A nanobody against a DUF1330 domain-containing protein

A leucine projects from a strand of a DUF1330 domain-containing protein from Nostocaceae, offering a nonpolar foothold among charged and polar neighbours. Those strands and an adjoining helical surface form the site for the nanobody examined here. All structures and binding effects described are computed predictions, and none has been measured.

Target sequence: MLIMLYYKLVGHTPVAVNSLLEWQDYLHSVQDSGQHLVAETIVGEAKVSTNFSGFDLTFGDPPLLFETMVLGGPHHGRMQRYSTWEQARFGHDRTVIEVMTTSPPDE

Starting nanobody: EVQLVESGGGVVQPGGSLRLSCVASRIILFLGSVAWYRQTPGNQRDWLATINLFGNTYYADSVKGRFTVSRDNAKNTVYLQMNSLRPEDTALYYCRDFDLSYWGQGTLVTVSS

The predicted pose of the binder on its target:
Amino acid sequence: MLIMLYYKLVGHTPVAVNSLLEWQDYLHSVQDSGQHLVAETIVGEAKVSTNFSGFDLTFGDPPLLFETMVLGGPHHGRMQRYSTWEQARFGHDRTVIEVMTTSPPDE
Amino acid sequence: EVQLVESGGGVVQPGGSLRLSCVASRIILFLGSVAWYRQTPGNQRDWLATINLFGNTYYADSVKGRFTVSRDNAKNTVYLQMNSLRPEDTALYYCRDFDLSYWGQGTLVTVSS
């Protein structure tokens, strides 16, 4: 039985990959290109980084293949996931605004 | 389920170097984004560095230029190279994958003359 675990990005659209070798070649090919990077924003001492993740271990429908991470500052460790590039772009901008307004979102 | 194990800590003199390892359990197919933290008694864990699946790295200002995070995906391992160590770097060091919610036992680094 084939399990759809691995994805590559064609333009901004995730596409399932059935071969581990093809997926590893893809990861290598994009490492230096920045094609996996949706957005990155510095807010004070924090960095908000949104990337294509390349896999979804939850086997979701739709799969969660993009992620925003907050690194440093009072919101460090905040993470959000999305299924599409457009959702990720919007979520990135929302996260930047939330980091700028100073209250941590958890609690 | 045990997922990540830290190792490579030890006792070193100021100015010395150590390389820490963060090794995934064999049931983990690959690591996503992995971060290093350290903790001293009575304090919260401090974030030090993060590396994502694609090799992008991010550092806290306190260790930028001295610490380097790297990964070897074939070995399912992330490393922290620590150079120019100082007594204030003495701490228990942890790694954590962003998808996993547990903390390991950590690996102790002592910087002492």

The leucine is target L71, and binder W47, T50, Y58 and F98 gather around it. Binder F30, L53 and F54 lie toward the helix bearing target W23 and L27. Each trial mutates the incumbent, the best design so far, and is judged against it.

Trial 1 combines G32L, F54M and N56W. Binder G32 grazes target F55, F54 rests against target L27, V30, H36 and F52, and N56 hydrogen-bonds to that same histidine. The predicted grip of the variant loosens greatly, and the starting design stays. No reliable pose emerges. Losing an aromatic ring while adding bulk nearby may spoil the fit, but the mutations cannot be judged separately.

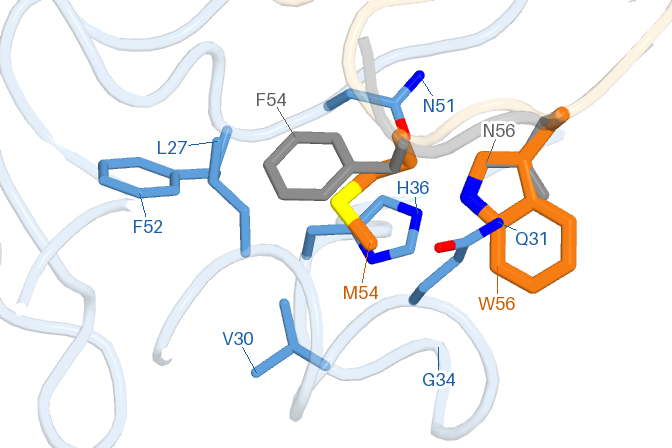
F54M and N56W, laid onto the earlier pose near target L27, V30, H36 and F52, with old side chains gray, new ones orange and target residues blue. The close-ups each come from a single predicted structure, whose polar contacts are dashed; some don't hold up in repeat predictions, and the text doesn't count them.

Trial 2 makes L29I, Y58P and F98L. Binder L29 skims target L5 and Y6. Y58 hydrogen-bonds to target E40 and S49 and lies against K47 and L71, while F98 covers target M69, L71 and M79. These mutations leave the modelled hold far looser and are discarded. The variant cannot be placed with confidence. Removing two rings from around target L71 is a plausible cause, and proline may also distort the binder's backbone.

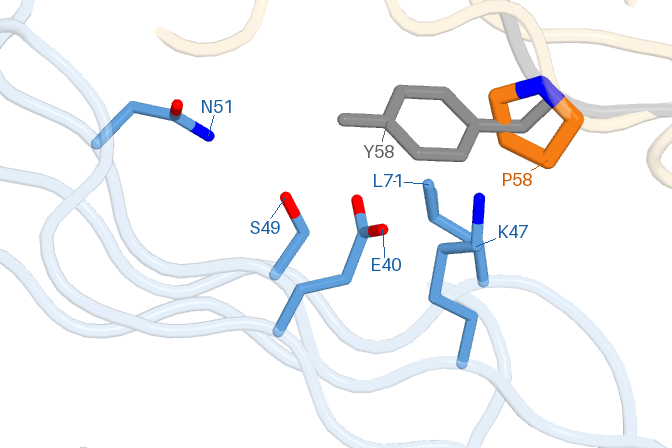
Y58P beside target E40, K47, S49 and L71.

Trial 3 introduces S33I, F54N and D99E. Binder S33 hydrogen-bonds to target E67 and touches M69, F54 sits by target L27 and V30, and D99 forms a salt bridge with target R81. For this combination, predicted binding is much lower, so the incumbent stands. There is no dependable pose, though isoleucine cannot supply serine's side-chain hydrogen bond and asparagine seems a poor replacement for a nonpolar ring.

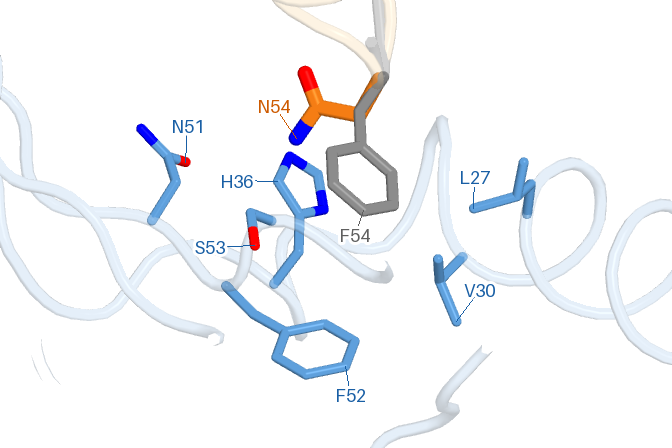
F54N, laid onto the earlier pose near target L27, V30, H36 and F52.

Trial 4 makes S33N alone, replacing the serine that meets target E67 and M69. The computed grip tightens, and this variant becomes the incumbent. N33 keeps the hydrogen bond to the glutamate and the packing against the methionine. Its longer amide may reach them more comfortably, but the unchanged contacts do not explain the gain.

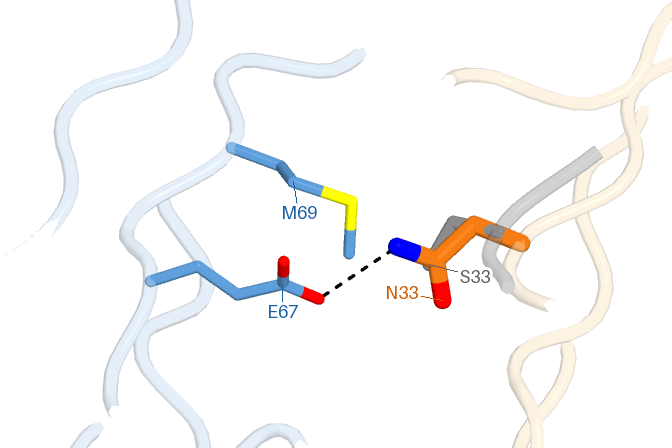
S33N beside target E67 and M69.

Trial 5 adds F30I, G32L and F54Y. Binder F30 lies against target Y6, W23 and F55, G32 has no persistent contact, and F54 touches target L27, V30, H36, F52 and S53. The mutations leave the predicted hold tighter, and all three are carried forward with S33N.

The pose shifts. Y54 still packs against target L27, V30 and H36, and now hydrogen-bonds to the backbone of target F52 and, through its own backbone, to target Q31. I30 meets target L27, binder L31 takes over target W23 and F55, and L32 finds no steady partner. Binder L53 trades target W23 and L27 for S53, and N56 loses its bond to target H36. The added hydroxyl and the repacked CDR1 loop could both contribute, and this trial does not separate them.

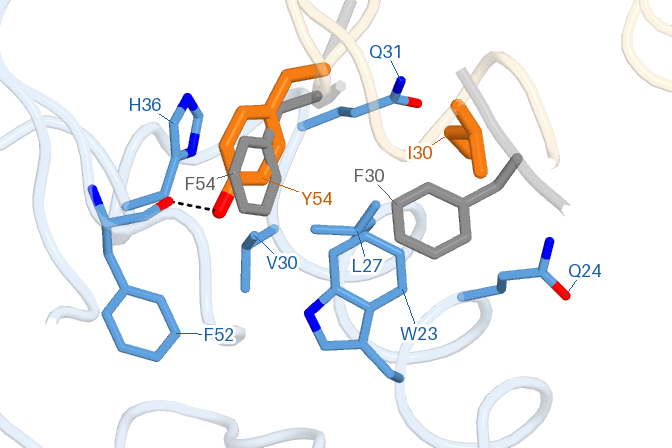
F54Y and F30I among target W23, L27, V30, Q31, H36 and F52.

Trial 6 makes Y58G. In the incumbent, this tyrosine hydrogen-bonds to target E40 and rests on K47 and L71. For Y58G, predicted binding is much lower, and the tyrosine stays. Glycine only brushes target L71, and the pose moves. Some contacts appear elsewhere, but binder L31 leaves target W23 and F55, and Y37 loses its hydrogen bond to target H76. The tyrosine probably helps to seat the whole binder.

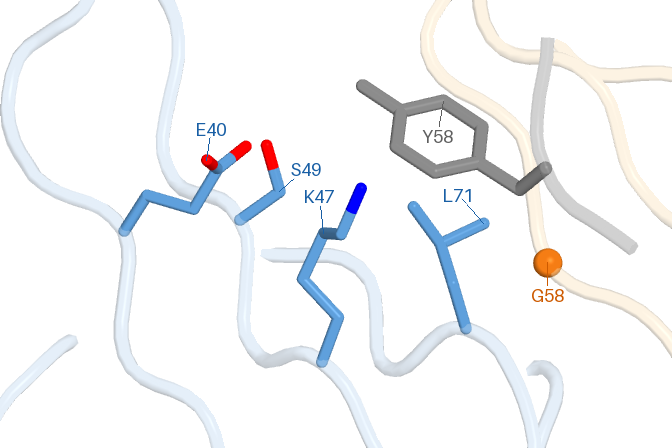
Y58G beside target E40, K47, S49 and L71.

Trial 7 tests F98M in CDR3, where the ring contacts target M69, L71, H76 and G77. The modelled grip loosens sharply, and F98 is retained. Methionine makes only glancing contact with target G77 and M79, while binder D99 loses its packing on M79 and lies near the like charge of target E67. A flexible chain apparently cannot replace a broad, rigid ring here, although both are hydrophobic.

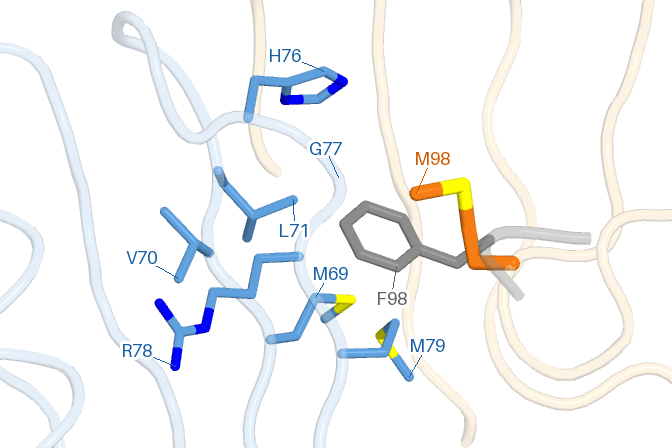
F98M among target M69, L71, H76, G77 and M79.

Trial 8 combines L53I, T57R and D99N. Binder L53 touches target S53 and F55, T57 has no steady partner, and D99 packs against target M79 and pairs with R81. The mutations leave the predicted hold looser and are dropped. I53 touches target W23 and S53, R57 makes no lasting contact, and N99 keeps the packing but loses the salt bridge. The missing charge is a likely cost, though it is not tested alone.

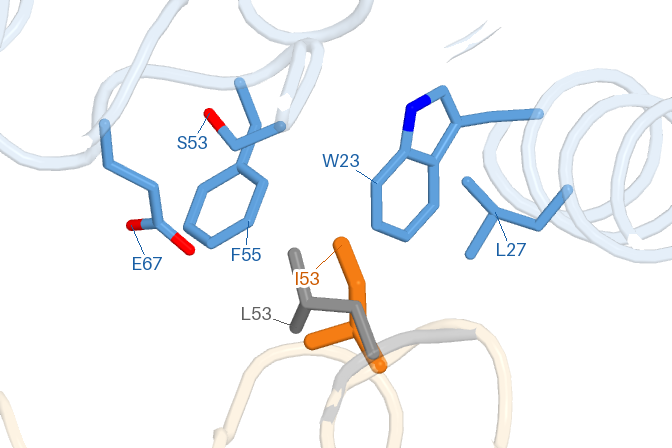
L53I near target W23, L27, S53 and F55.

Trial 9 makes Y54F, restoring the original residue where tyrosine packs against target L27, V30 and H36 and bonds to Q31 and F52. For Y54F, computed binding is much lower, and Y54 stays. Phenylalanine packs in the same place but makes neither hydrogen bond, and binder L31 comes away from target W23 and F55. Because only the hydroxyl is removed, the trial isolates its value in this design. It probably fixes the ring in a position that suits the neighbouring loop too.

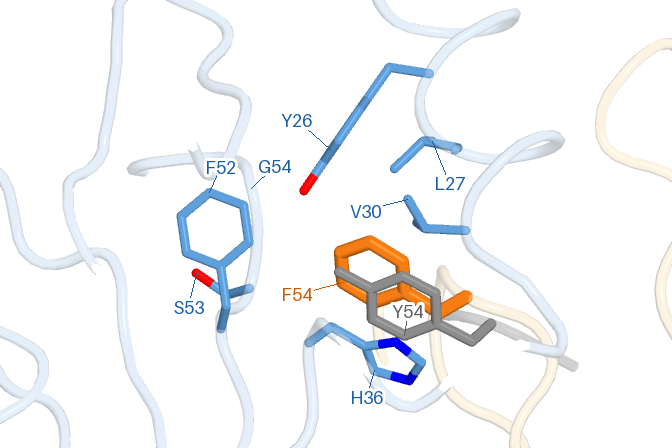
Y54F among target L27, V30, H36, F52 and S53.

Trial 10 tests Y58H, replacing the tyrosine that meets target E40, K47 and L71. The predicted grip loosens greatly, and the incumbent is unchanged. Histidine still packs against target K47 and L71, but hydrogen-bonds to the lysine instead of E40. A polar ring alone seems insufficient, perhaps because it takes tyrosine's length to reach the glutamate.

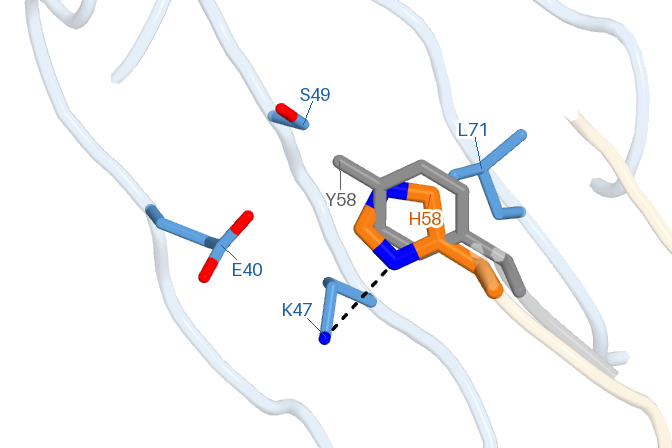
Y58H beside target E40, K47, S49 and L71.

Trial 11 makes Y54I, exchanging the ring that lies on target L27, V30 and H36 for a branched aliphatic chain. Y54I leaves the modelled hold far looser and is set aside. Isoleucine touches target L27 and H36 but loses V30 and the bonds to Q31 and F52. Binder N56 regains its bond to target H36, while L31 again loses its packing. Hydrophobicity without tyrosine's reach and hydroxyl appears inadequate.

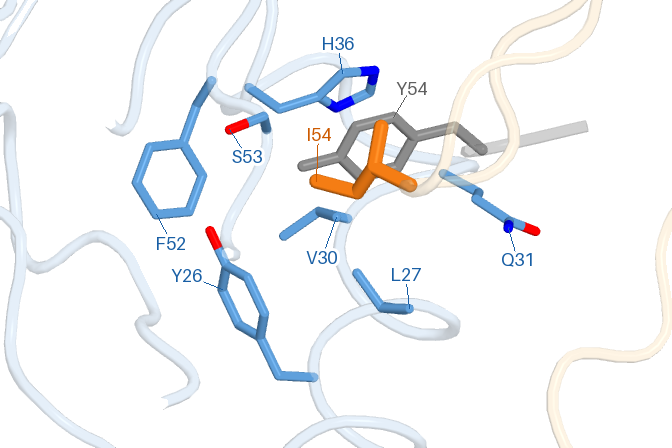
Y54I among target L27, V30, Q31, H36 and F52.

Trial 12 brings together Y54N, G55S and Y58R. Binder Y54 spans target L27 and the F52 backbone, G55 grazes target Q31, and Y58 bonds to target E40. For this variant, predicted binding is much lower, and nothing is carried forward. No trustworthy pose is available. Arginine could in principle pair with the glutamate, but it would also lie near target K47, and the loss of both tyrosines may dominate.

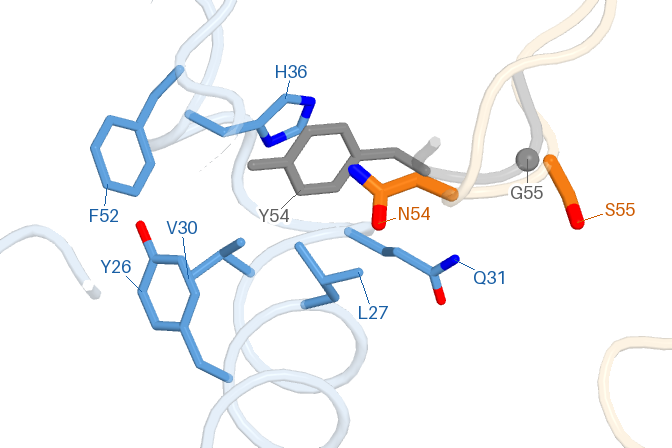
Y54N and G55S, laid onto the earlier pose near target L27, V30, Q31, H36 and F52.

Trial 13 makes Y54S alone, at the position that contacts target L27, V30, Q31, H36 and F52. The computed grip loosens greatly, so tyrosine remains. The variant has no well-defined pose. Serine offers a hydroxyl but presumably holds it too close to the binder's backbone, with no ring to cover the nonpolar surface.

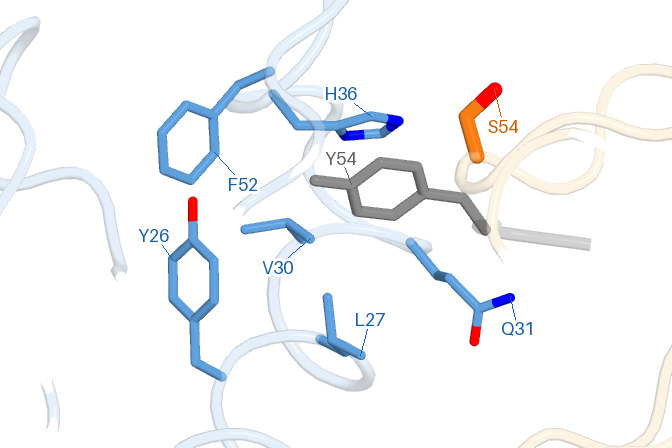
Y54S near target L27, V30, Q31, H36 and F52.

Trial 14 tests L31G, at the leucine lying against target W23 and F55. L31G leaves the predicted hold looser, and the leucine is kept. Glycine scarcely reaches either ring, and binder L53 also loses target F55. Nonpolar cover for these aromatics seems useful, although the penalty is smaller than for replacing binder Y54, Y58 or F98.

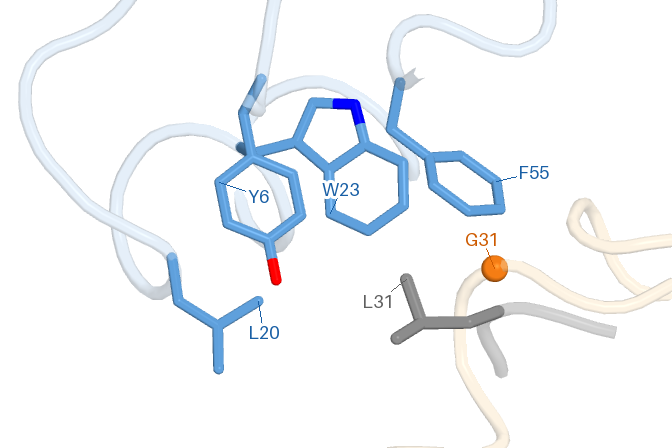
L31G near target Y6, L20, W23 and F55.

Trial 15 combines T50L, Y54Q and Y58V. Binder T50 and Y58 both touch target L71, Y58 also meets target E40 and K47, and Y54 lies by target L27, V30 and H36. For these mutations, modelled binding is much lower, and the incumbent stands. No pose can be assigned with confidence. Losing the tyrosines could account for the result, so the effect of T50L remains unknown.

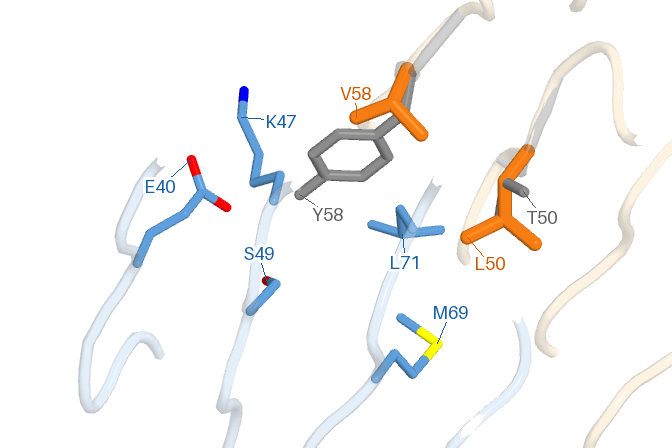
Y58V and T50L, laid onto the earlier pose near target E40, K47, M69 and L71.

Trial 16 makes N52K, L53F and Y58K. Binder N52 lightly touches target N51 and M69, L53 rests on target S53 and F55, and Y58 meets target E40, K47 and L71. The predicted grip loosens sharply, and the variant is discarded. Its placement is too uncertain to give contacts. The loss of Y58 may suffice, though added charge and bulk could also interfere.

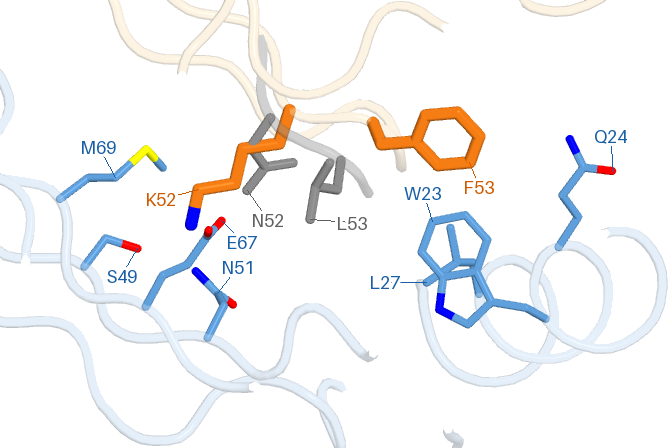
L53F and N52K, laid onto the earlier pose near target W23, L27, N51 and M69.

The best design is that of trial 5, carrying F30I, G32L, S33N and F54Y. It is predicted to bind far better than the starting nanobody, with moderate confidence in the modelled interface.

Final nanobody: EVQLVESGGGVVQPGGSLRLSCVASRIILILLNVAWYRQTPGNQRDWLATINLYGNTYYADSVKGRFTVSRDNAKNTVYLQMNSLRPEDTALYYCRDFDLSYWGQGTLVTVSS

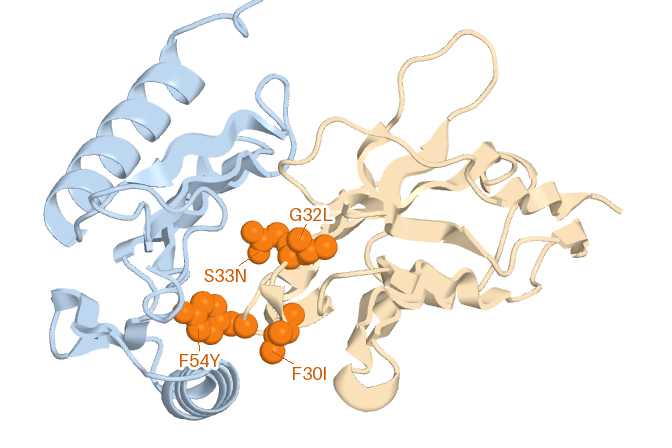
The final complex, with the target pale blue, the binder pale orange and side chains that differ from the start shown as orange spheres.

Against this target, the predictions favor three aromatic anchors on the binder. Position 54 calls for tyrosine, with its ring against target L27, V30 and H36 and its hydroxyl within reach of the F52 backbone. Position 58 calls for another tyrosine, bonding to target E40 across K47 and L71. Position 98 suits phenylalanine, spread over target M69, L71, H76 and G77.

In support, the predictions favor leucine at 31 against target W23 and F55, asparagine over serine at 33 beside target E67, and probably aspartate at 99 opposite target R81. Binder Y37, W47 and T50 complete the surface around target L71 and H76, but none is tested alone. The changes to avoid are those that shrink an anchor, swap its ring for a flexible chain, or keep only half of what tyrosine provides, whether the ring or the hydroxyl.